Replacements in a 79-residue minibinder against a PASTA domain-containing protein

The binder covers a strand-rich surface of the target, where tyrosines lie among small polar side chains and arginines, with loops along one edge. The target is a PASTA domain-containing protein from an Erysipelotrichaceae bacterium, and the sequence shown may be one domain of it. Structures and outcomes alike were computed: every change in binding given here is a prediction, and none was measured.

Target sequence: MPYISKKRATEYGYDNPNLQTIQVPDKYPITDAKRWLKENGYLYKNHRKTTNYNRFIQNDVIRGAQYYSKTLPNGIILTFQKF

Starting binder sequence: SILIKQELTADELEELLYVIGEDEDLKGKILKVIFIDKEGKTVVIKGKVTPKFLKKILKIFKKFAKENGPVTVIIEEEQ

In silico complex, binder last:
Amino acid sequence: MPYISKKRATEYGYDNPNLQTIQVPDKYPITDAKRWLKENGYLYKNHRKTTNYNRFIQNDVIRGAQYYSKTLPNGIILTFQKF
Amino acid sequence: SILIKQELTADELEELLYVIGEDEDLKGKILKVIFIDKEGKTVVIKGKVTPKFLKKILKIFKKFAKENGPVTVIIEEEQ
């Protein structure tokens, strides 16, 4: 199960309003991923499987935004949008 | 306008391409995609935002990165 503390989540920008999507490696059971997201106040009910990730949308796309990604030590990929 | 300008891994690029493919405002637009290695070697790809084009981008990226190491990716929406 991926574990990351609330303080570390804030440092990585999980609570940043520009966070567009969280991608959890599919090696983590979907129930563990959803529990972690729920416990940290993220949207968890709607997910889509990609090649190696379960993707959880956090915000709508902002038109004209530039995207950037950050990979956490546990393999979670964060997608941010900057306007 | 610039959509992406970042050194990326293949996994990061693939997940960003999923985001681009789901963006209704980009549907049917022309993208200019540029891969640049640390030596300045460059690949330029242009195409319409379609599932086939996005898969082609990822295939070309993987080959370029395998041969040349870390890759900066620039994706621009053309007018």
């Amino acid at each position: 199960m991926p574990y990351i503390s609330k303080k570390r989540a804030t440092e990585y920008g999980y609570d940043n309003p520009n966070l567009q999507t969280i991608q959890v490696p599919d090696k983590y059971p979907i129930t563990d991923a959803k529990r972690w997201l729920k416990e940290n106040g993220y949207l968890y009910k709607n997910h889509r499987k990609t090649t190696n990730y379960n993707r959880f949308i956090q915000n709508d796309v902002i038109r004209g935004a530039q995207y950037y990604s950050k990979t956490l030590p546990n393999g979670i990929i964060l997608t941010f949008q900057k306007f | 306008s610039i959509l992406i300008k970042q050194e990326l891994t293949a996994d990061e690029l693939e997940e960003l391409l999923y985001v681009i493919g789901e963006d209704e405002d980009l549907k049917g637009k022309i993208l200019k995609v540029i891969f640049i290695d640390k030596e300045g070697k460059t690949v330029v790809i242009k195409g319409k935002v379609t599932p086939k084009f996005l898969k082609k981008i990822l295939k070309i990226f993987k080959k370029f990165a395998k041969e040349n190491g870390p890759v900066t990716v620039i994706i621009e929406e053309e007018q």

In the starting design, the first strand and first helix of the binder supplied most of the interface, and the loop after the helix supplied the rest. On the strand, binder Leu3 paired backbone to backbone with target Tyr67, and Gln6 hydrogen-bonded to the backbone of target Ser69. On the helix, Asp11, Glu12, Glu14, Glu15, Tyr18, Val19 and Glu22 faced the target, mainly Thr50, Thr51, Tyr53, Arg55, Tyr67, Ser69 and Thr71. In the loop, Asp23 and Asp25 lay near target Val61, Arg63 and Tyr67. Each design below was compared with the reference, meaning the best design so far.

1. Y18D replaced a helix tyrosine of the binder that lay against target Thr50. The predicted call for this design was reduced binding, and the reference was kept. Asp18 had no reliably modelled position, so its contacts could not be read. A likely reason is that a small, charged side chain cannot replace the broad contact surface of an aromatic ring.

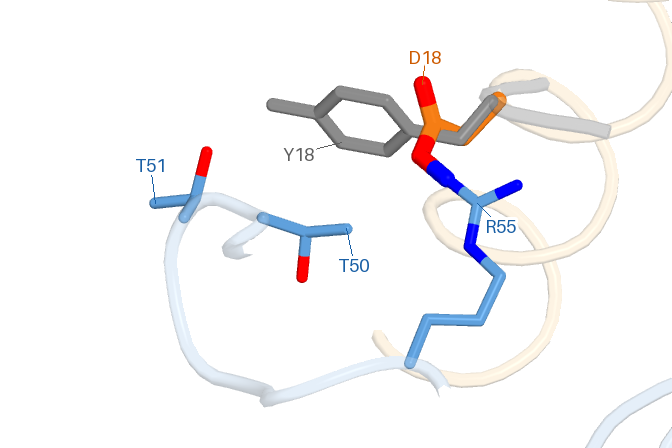
Y18D with target residues Thr50, Thr51 and Arg55; the old side chain is gray, the new one orange and the target's residues blue. Only one of the repeated predictions is pictured each time, with dashes for its possible hydrogen bonds; some don't hold up in repeat predictions, and the text doesn't count them.

2. E12Q changed a helix residue of the binder that packed against target Ser69 and hydrogen-bonded to Thr71. The predicted change in binding was none, and the replacement was not carried forward. Gln12 made the same contacts as Glu12. Glutamine is nearly the same size and still polar, which suggests that the negative charge mattered little here.

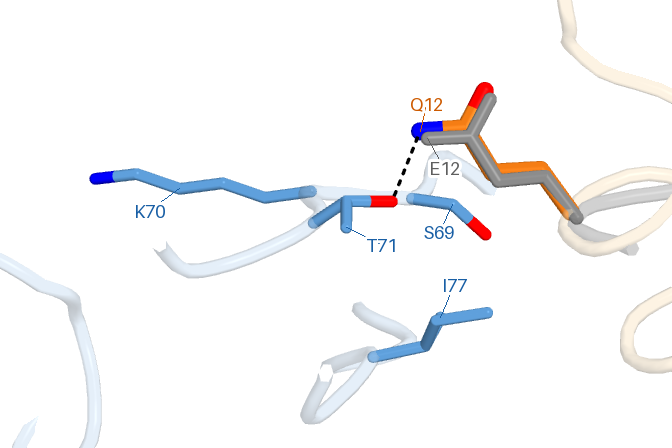
E12Q with target residues Ser69, Lys70, Thr71 and Ile77.

3. Q6K altered the first strand of the binder, where Gln6 hydrogen-bonded to the backbone of target Ser69. The replacement was expected to lower affinity for the target by a large margin, so Gln6 stayed in the reference. The model gave no dependable placement for Lys6. One plausible cause is the positive charge, introduced where a neutral side chain had fitted and close to the target's own Lys70.

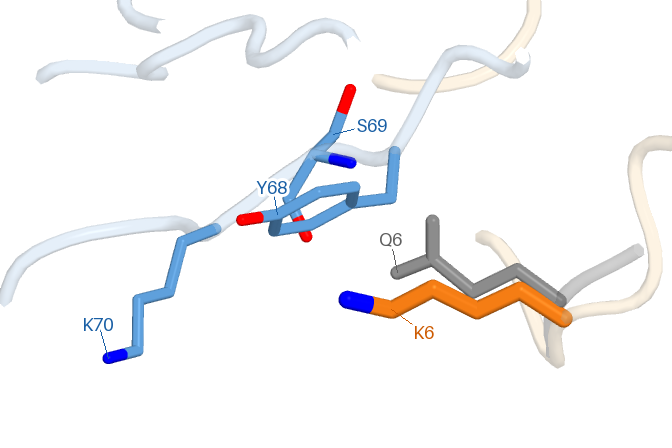
Q6K, laid onto the earlier design's pose, with target residues Tyr68, Ser69 and Lys70.

4. E14K reversed the charge of a helix residue of the binder that hydrogen-bonded to target Thr51. With Lys14 introduced, the predicted affinity fell sharply, and the design was set aside. The new side chain could not be placed with confidence. The longer, oppositely charged lysine probably did not reproduce the glutamate's bond to Thr51.

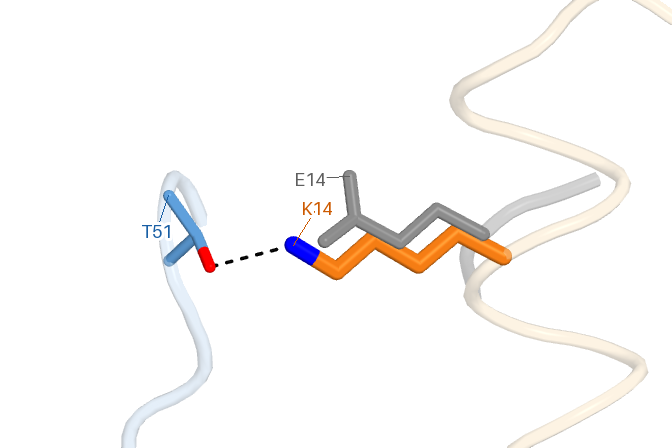
E14K with target residue Thr51.

5. Q6H + E15A + Y18R changed three binder contacts at once. Gln6 bonded to the Ser69 backbone, Glu15 packed on target Gln23, Thr50 and Tyr53 while hydrogen-bonding to Thr50, and Tyr18 lay on Thr50. Predicted binding came out much weaker than for the reference, which did not change. None of the three new side chains had a trustworthy pose. The set removed an aromatic ring and a polar helix side chain, but the separate contributions cannot be told apart.

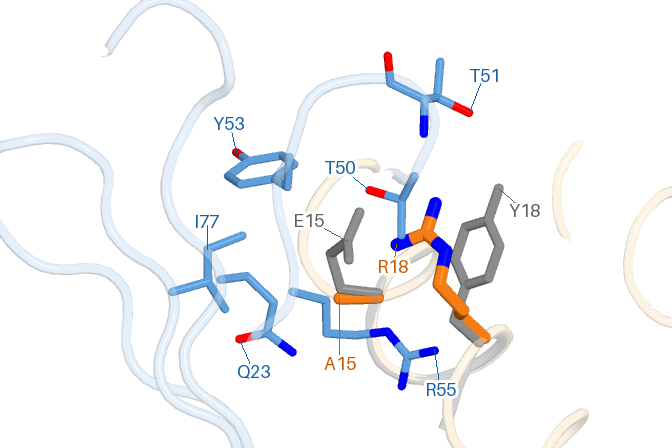
E15A and Y18R, laid onto the earlier design's pose, with target residues Gln23, Thr50, Thr51, Tyr53, Arg55 and Ile77.

6. V19T replaced a helix valine of the binder that packed on target Tyr67. Carrying Thr19, the binder was predicted to bind better than the reference, and this design became the new reference. Thr19 kept the packing on Tyr67 and added a hydrogen bond to target Arg55, while binder Glu15 gained a salt bridge with the same arginine. The hydroxyl group, absent from valine, probably accounts for part of the gain.

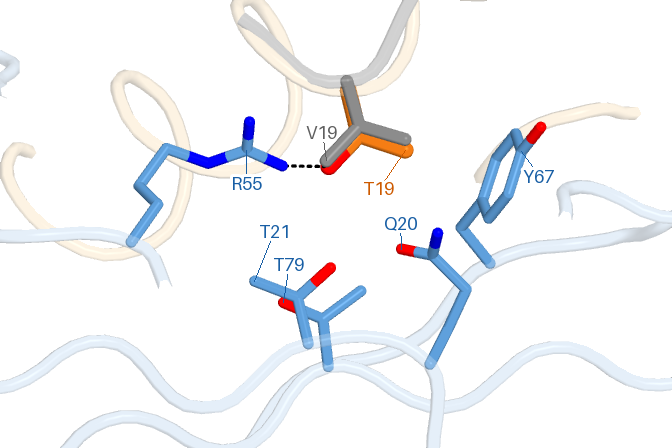
V19T with target residues Gln20, Thr21, Arg55, Tyr67 and Thr79.

7. L3M exchanged one nonpolar side chain for another on the binder's first strand, where Leu3 paired through its backbone with target Tyr67. The predicted call was reduced binding, and Leu3 was retained. Met3 kept the backbone pairing, so the listed contacts do not explain the loss.

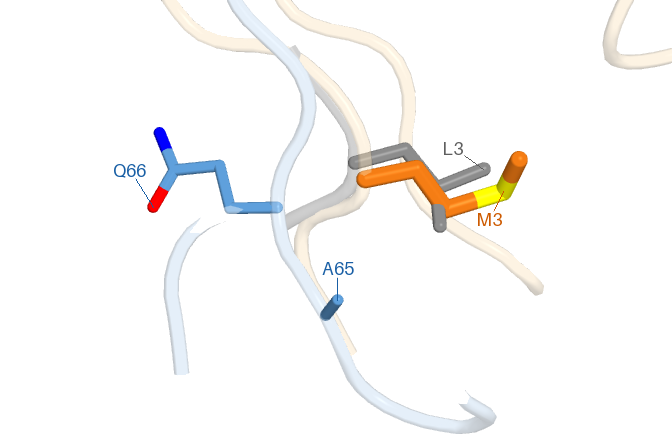
L3M with target residues Ala65 and Gln66.

8. I4V trimmed a strand residue of the binder that made only slight contact with target Tyr67. The predicted change in binding was none, and Ile4 remained in the reference. Val4 grazed Gln66 and Tyr67. Elsewhere, binder Ile20 began to pack on Tyr67, while Glu12 lost a hydrogen bond to the backbone of Thr71. The two side chains are similar in size and polarity, which fits the small effect.

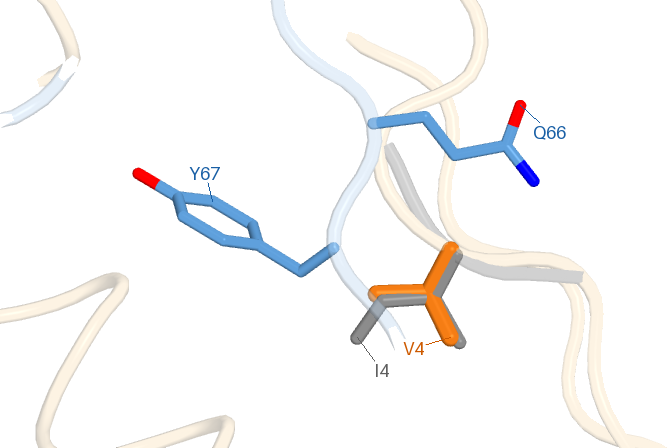
I4V with target residues Gln66 and Tyr67.

9. Q6F put an aromatic ring in place of Gln6, which in the reference packed on target Tyr68 and hydrogen-bonded to the Ser69 backbone. The replacement was expected to lower affinity for the target strongly, and it was not kept. Phe6 had no well-defined pose. Its side chain has no polar group with which to replace the glutamine's hydrogen bond, a probable reason for the drop.

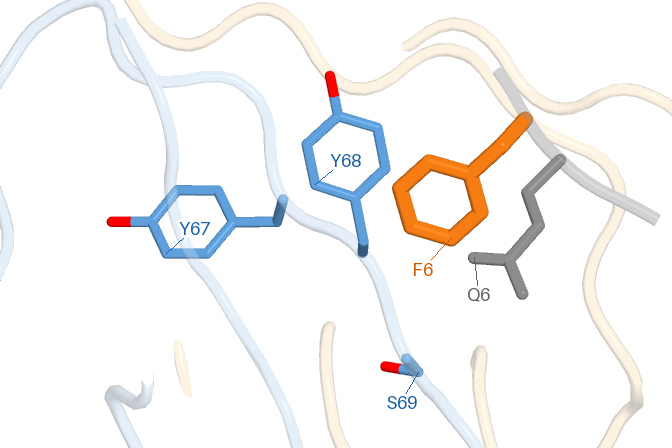
Q6F with target residues Tyr67, Tyr68 and Ser69.

10. L16S replaced a helix leucine of the binder that packed on target Ser69. With Ser16 introduced, the predicted affinity fell, and the reference stood. Ser16 formed a hydrogen bond to Ser69 instead of packing on it. That bond apparently did not make up for the nonpolar bulk that was lost.

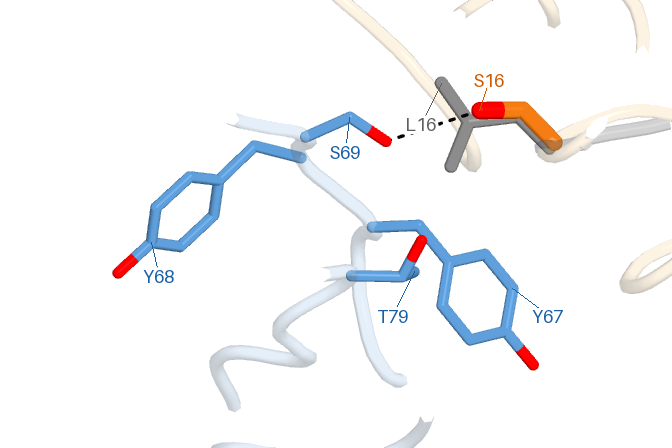
L16S with target residues Tyr67, Tyr68, Ser69 and Thr79.

11. E12D + E14M + L16N altered three positions on the same binder helix. Glu12 hydrogen-bonded to both the side chain and backbone of target Thr71 and packed on Ile77, Glu14 hydrogen-bonded to Thr51, and Leu16 packed on Ser69. Predicted binding came out far weaker than for the reference, and all three original residues were retained. No new side chain was placed reliably. The set shortened one side chain, removed the charge from another and made a nonpolar position polar; their individual effects remain unknown.

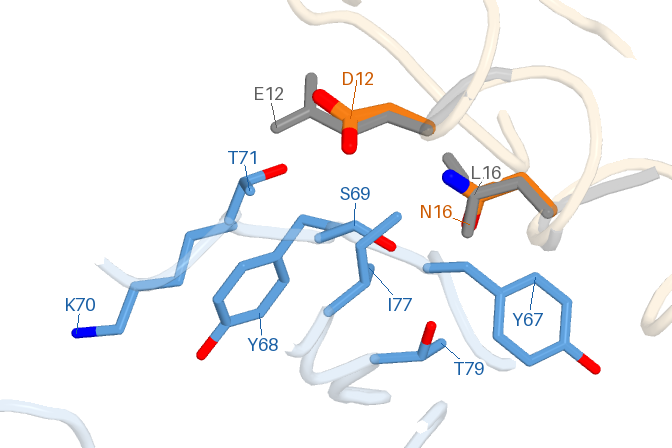
E12D and L16N, laid onto the earlier design's pose, with target residues Tyr67, Tyr68, Ser69, Lys70, Thr71, Ile77 and Thr79.

12. K5Q removed a positive charge from the binder's first strand, where Lys5 only brushed target Gln66. Carrying Gln5, the binder was predicted to bind like the reference, which was left as it was. Gln5 made the same slight contact. With so little contact before or after, a small effect is unsurprising.

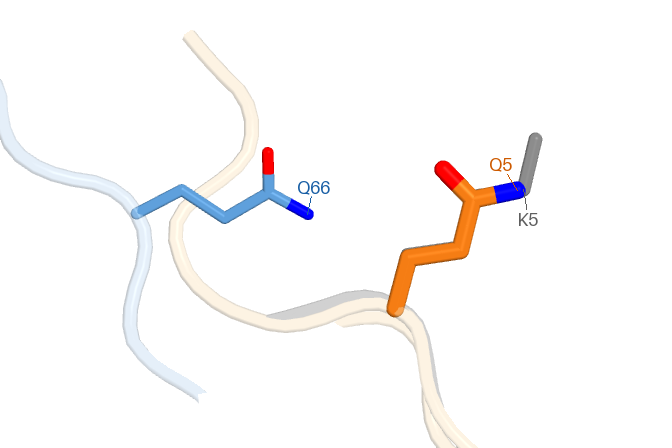
K5Q with target residue Gln66.

13. E15H changed the helix residue of the binder that packed on target Gln23, Thr50 and Tyr53, hydrogen-bonded to Thr50 and formed a salt bridge with Arg55. The predicted call was enhanced binding, and His15 joined Thr19 in the new reference. His15 kept the packing and the bond to Thr50 but lost the salt bridge. Elsewhere, binder Leu16 packed on Tyr68, Thr19 hydrogen-bonded to Gln20 and Ile20 packed on Tyr67. An aromatic ring that is also polar probably suits the mixed surface of Tyr53 and Thr50.

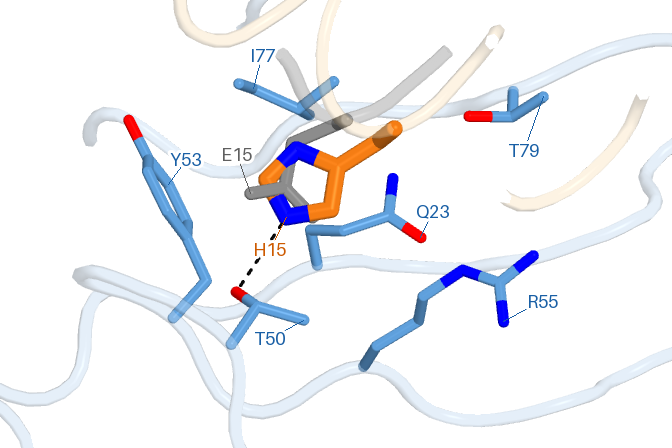
E15H with target residues Gln23, Thr50, Tyr53, Arg55, Ile77 and Thr79.

14. D25S changed a loop residue of the binder that packed on target Arg63 and formed a salt bridge with it. The predicted change in binding was none, and Asp25 stayed. Ser25 still packed on Arg63, but without a charge it could not form the salt bridge. That interaction seems to have contributed little at this site.

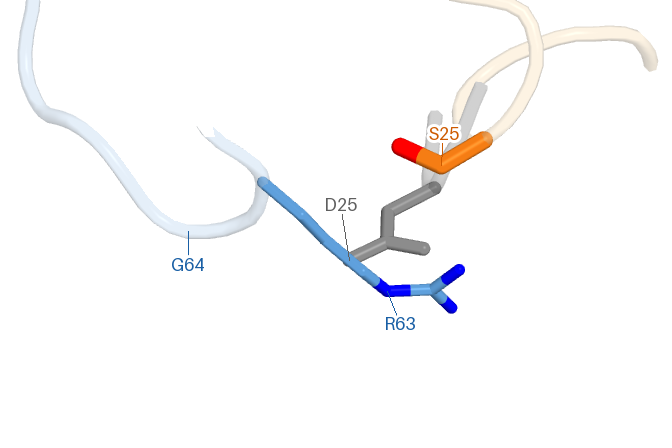
D25S with target residues Arg63 and Gly64.

15. L3F + E22W + D25N combined a strand, a helix and a loop replacement in the binder. Leu3 paired with the Tyr67 backbone, Glu22 formed salt bridges with target Arg48 and Arg55, and Asp25 packed on and bridged to Arg63. The set was expected to lower affinity for the target by a large margin, and none of it was adopted. Phe3 kept the backbone pairing and Asn25 the packing, while Trp22 only skimmed Arg48. The added aromatic bulk at positions 3 and 22 may have fitted poorly, but the design cannot show which replacement was responsible.

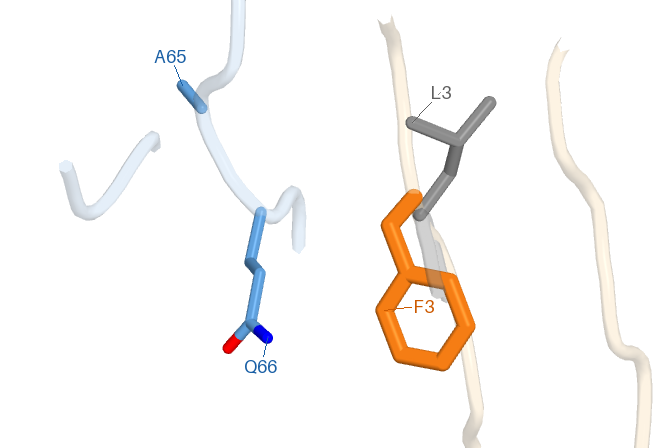
L3F with target residues Ala65 and Gln66.

16. E12Q + E22S + L26A again joined three binder positions. Glu12 packed on target Ser69 and Ile77 and hydrogen-bonded to Thr71, Glu22 formed salt bridges with Arg48 and Arg55, and loop residue Leu26 had no steady contact with the target. With all three introduced, the predicted affinity rose, and all three entered the reference. Gln12 preserved its predecessor's contacts, Ser22 only grazed Val61, and Ala26 also lacked a steady contact. The backbone of His15 gained a hydrogen bond to Arg55, while Asp23 lost its bond to Tyr67. These contacts do not reveal which replacement brought the gain.

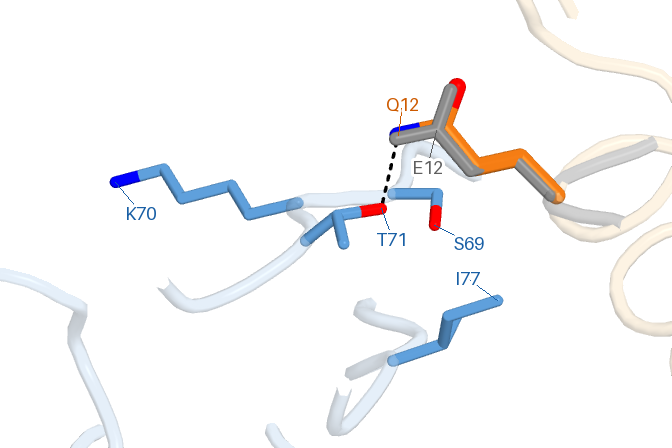
E12Q with target residues Ser69, Lys70, Thr71 and Ile77.

17. L3N placed a polar side chain at the binder strand position where Leu3 paired with the Tyr67 backbone and packed on that tyrosine. Predicted binding came out much weaker than for the reference, and Leu3 was kept. Asn3 preserved the backbone pairing but not the packing. Ile4 newly packed on Tyr67 and Thr19 on Val61, evidently without compensating. The loss of nonpolar contact with Tyr67 is the likeliest reason.

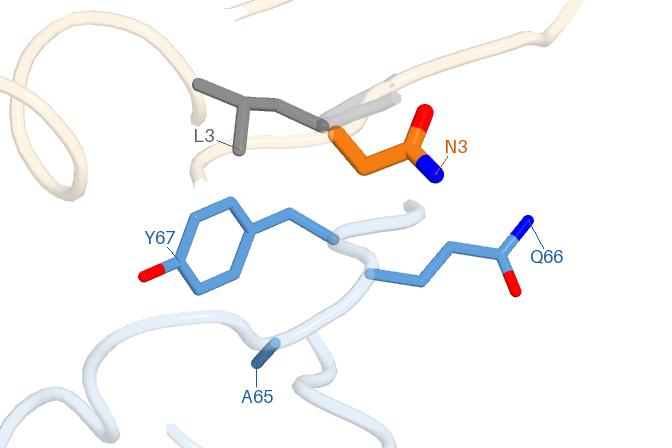
L3N with target residues Ala65, Gln66 and Tyr67.

18. D11E + H15E + D23N changed two helix residues and one loop residue of the binder. Asp11 packed on and hydrogen-bonded to target Tyr53. His15 packed on Gln23, Thr50 and Tyr53, with hydrogen bonds to Thr50 and, through its backbone, to Arg55. Asp23 packed on Val61 and bridged to Arg63. Carrying the set, the binder was predicted to bind much worse than the reference, which was unchanged. None of the new side chains was modelled confidently. Losing the histidine ring may have contributed, but the three effects cannot be separated.

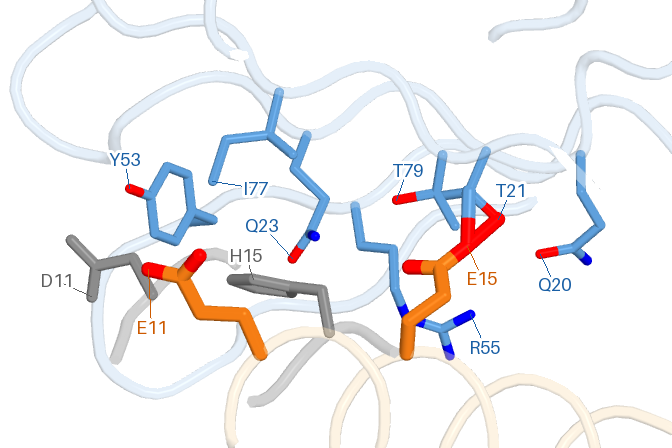
D11E and H15E with target residues Gln20, Thr21, Gln23, Tyr53, Arg55, Ile77 and Thr79.

19. Q12T shortened the helix residue of the binder that packed on target Ser69 and Ile77 and hydrogen-bonded to Thr71. The predicted call was strongly reduced binding, and Gln12 was retained. Thr12 had no dependable pose. Though still polar, threonine is shorter than glutamine and probably could not maintain the same contacts.

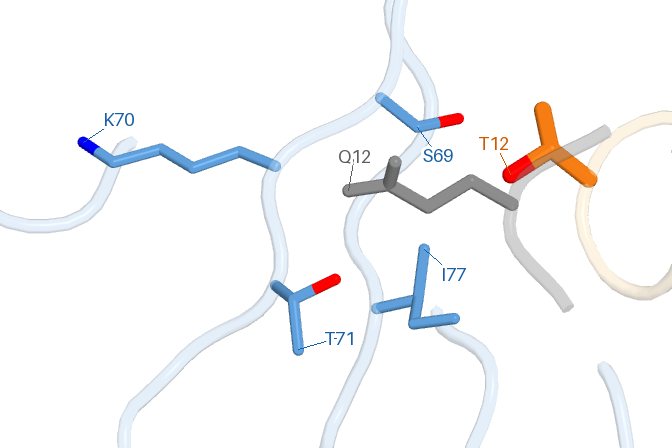
Q12T with target residues Ser69, Lys70, Thr71 and Ile77.

The best design was therefore the one reached in paragraph 16, which carried E12Q + E15H + V19T + E22S + L26A relative to the start. Its predicted binding was far better than that of the starting design, and its interface was modelled with confidence.

Final binder sequence: SILIKQELTADQLEHLLYTIGSDEDAKGKILKVIFIDKEGKTVVIKGKVTPKFLKKILKIFKKFAKENGPVTVIIEEEQ

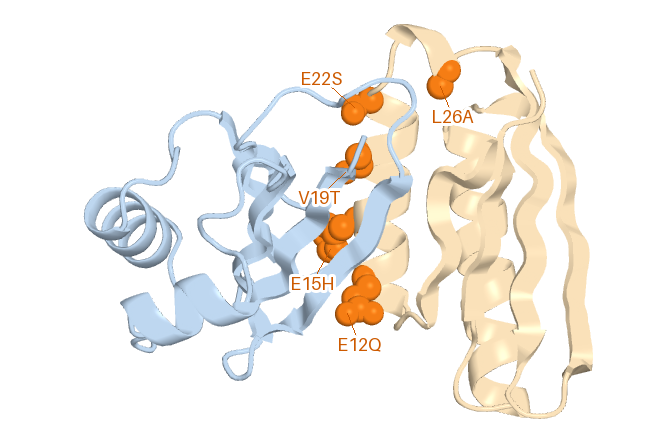
The whole final complex, with the target pale blue, the binder pale orange and the side chains that differ from the start shown as orange spheres.

The predictions favor a binder that meets this target with one strand and one helix, each position matched to its surroundings. On the strand, position 3 favored leucine, whose nonpolar side chain packed on Tyr67; backbone pairing alone was not enough. Position 6 favored glutamine, bonded to the Ser69 backbone, and lysine and phenylalanine there were both predicted to be costly. Positions 4 and 5 tolerated the conservative replacements tried.

On the helix, position 12 favored a long polar side chain reaching Ser69, Thr71 and Ile77: glutamate and glutamine scarcely differed, whereas threonine was much worse. Position 14 favored glutamate beside Thr51, and lysine should be avoided. Position 15 favored histidine against Gln23, Thr50 and Tyr53. Position 16 called for nonpolar bulk, position 18 for tyrosine rather than aspartate, and position 19 for threonine, which could both pack on Tyr67 and bond to Arg55.

Charge pairing with the target's arginines was a weaker guide. The predicted gains at position 15 and in the combined design came despite lost salt bridges, and removing the one at position 25 changed little. Asp11 and Asp23 are best left in place, although their replacements were tried only in combination, and the same doubt applies to tryptophan at position 22. Overall, the predictions favor keeping the nonpolar contacts around Tyr67 and the polar contacts with Thr50, Thr51, Ser69 and Thr71, and avoiding shortened or charge-reversed side chains where those contacts are made.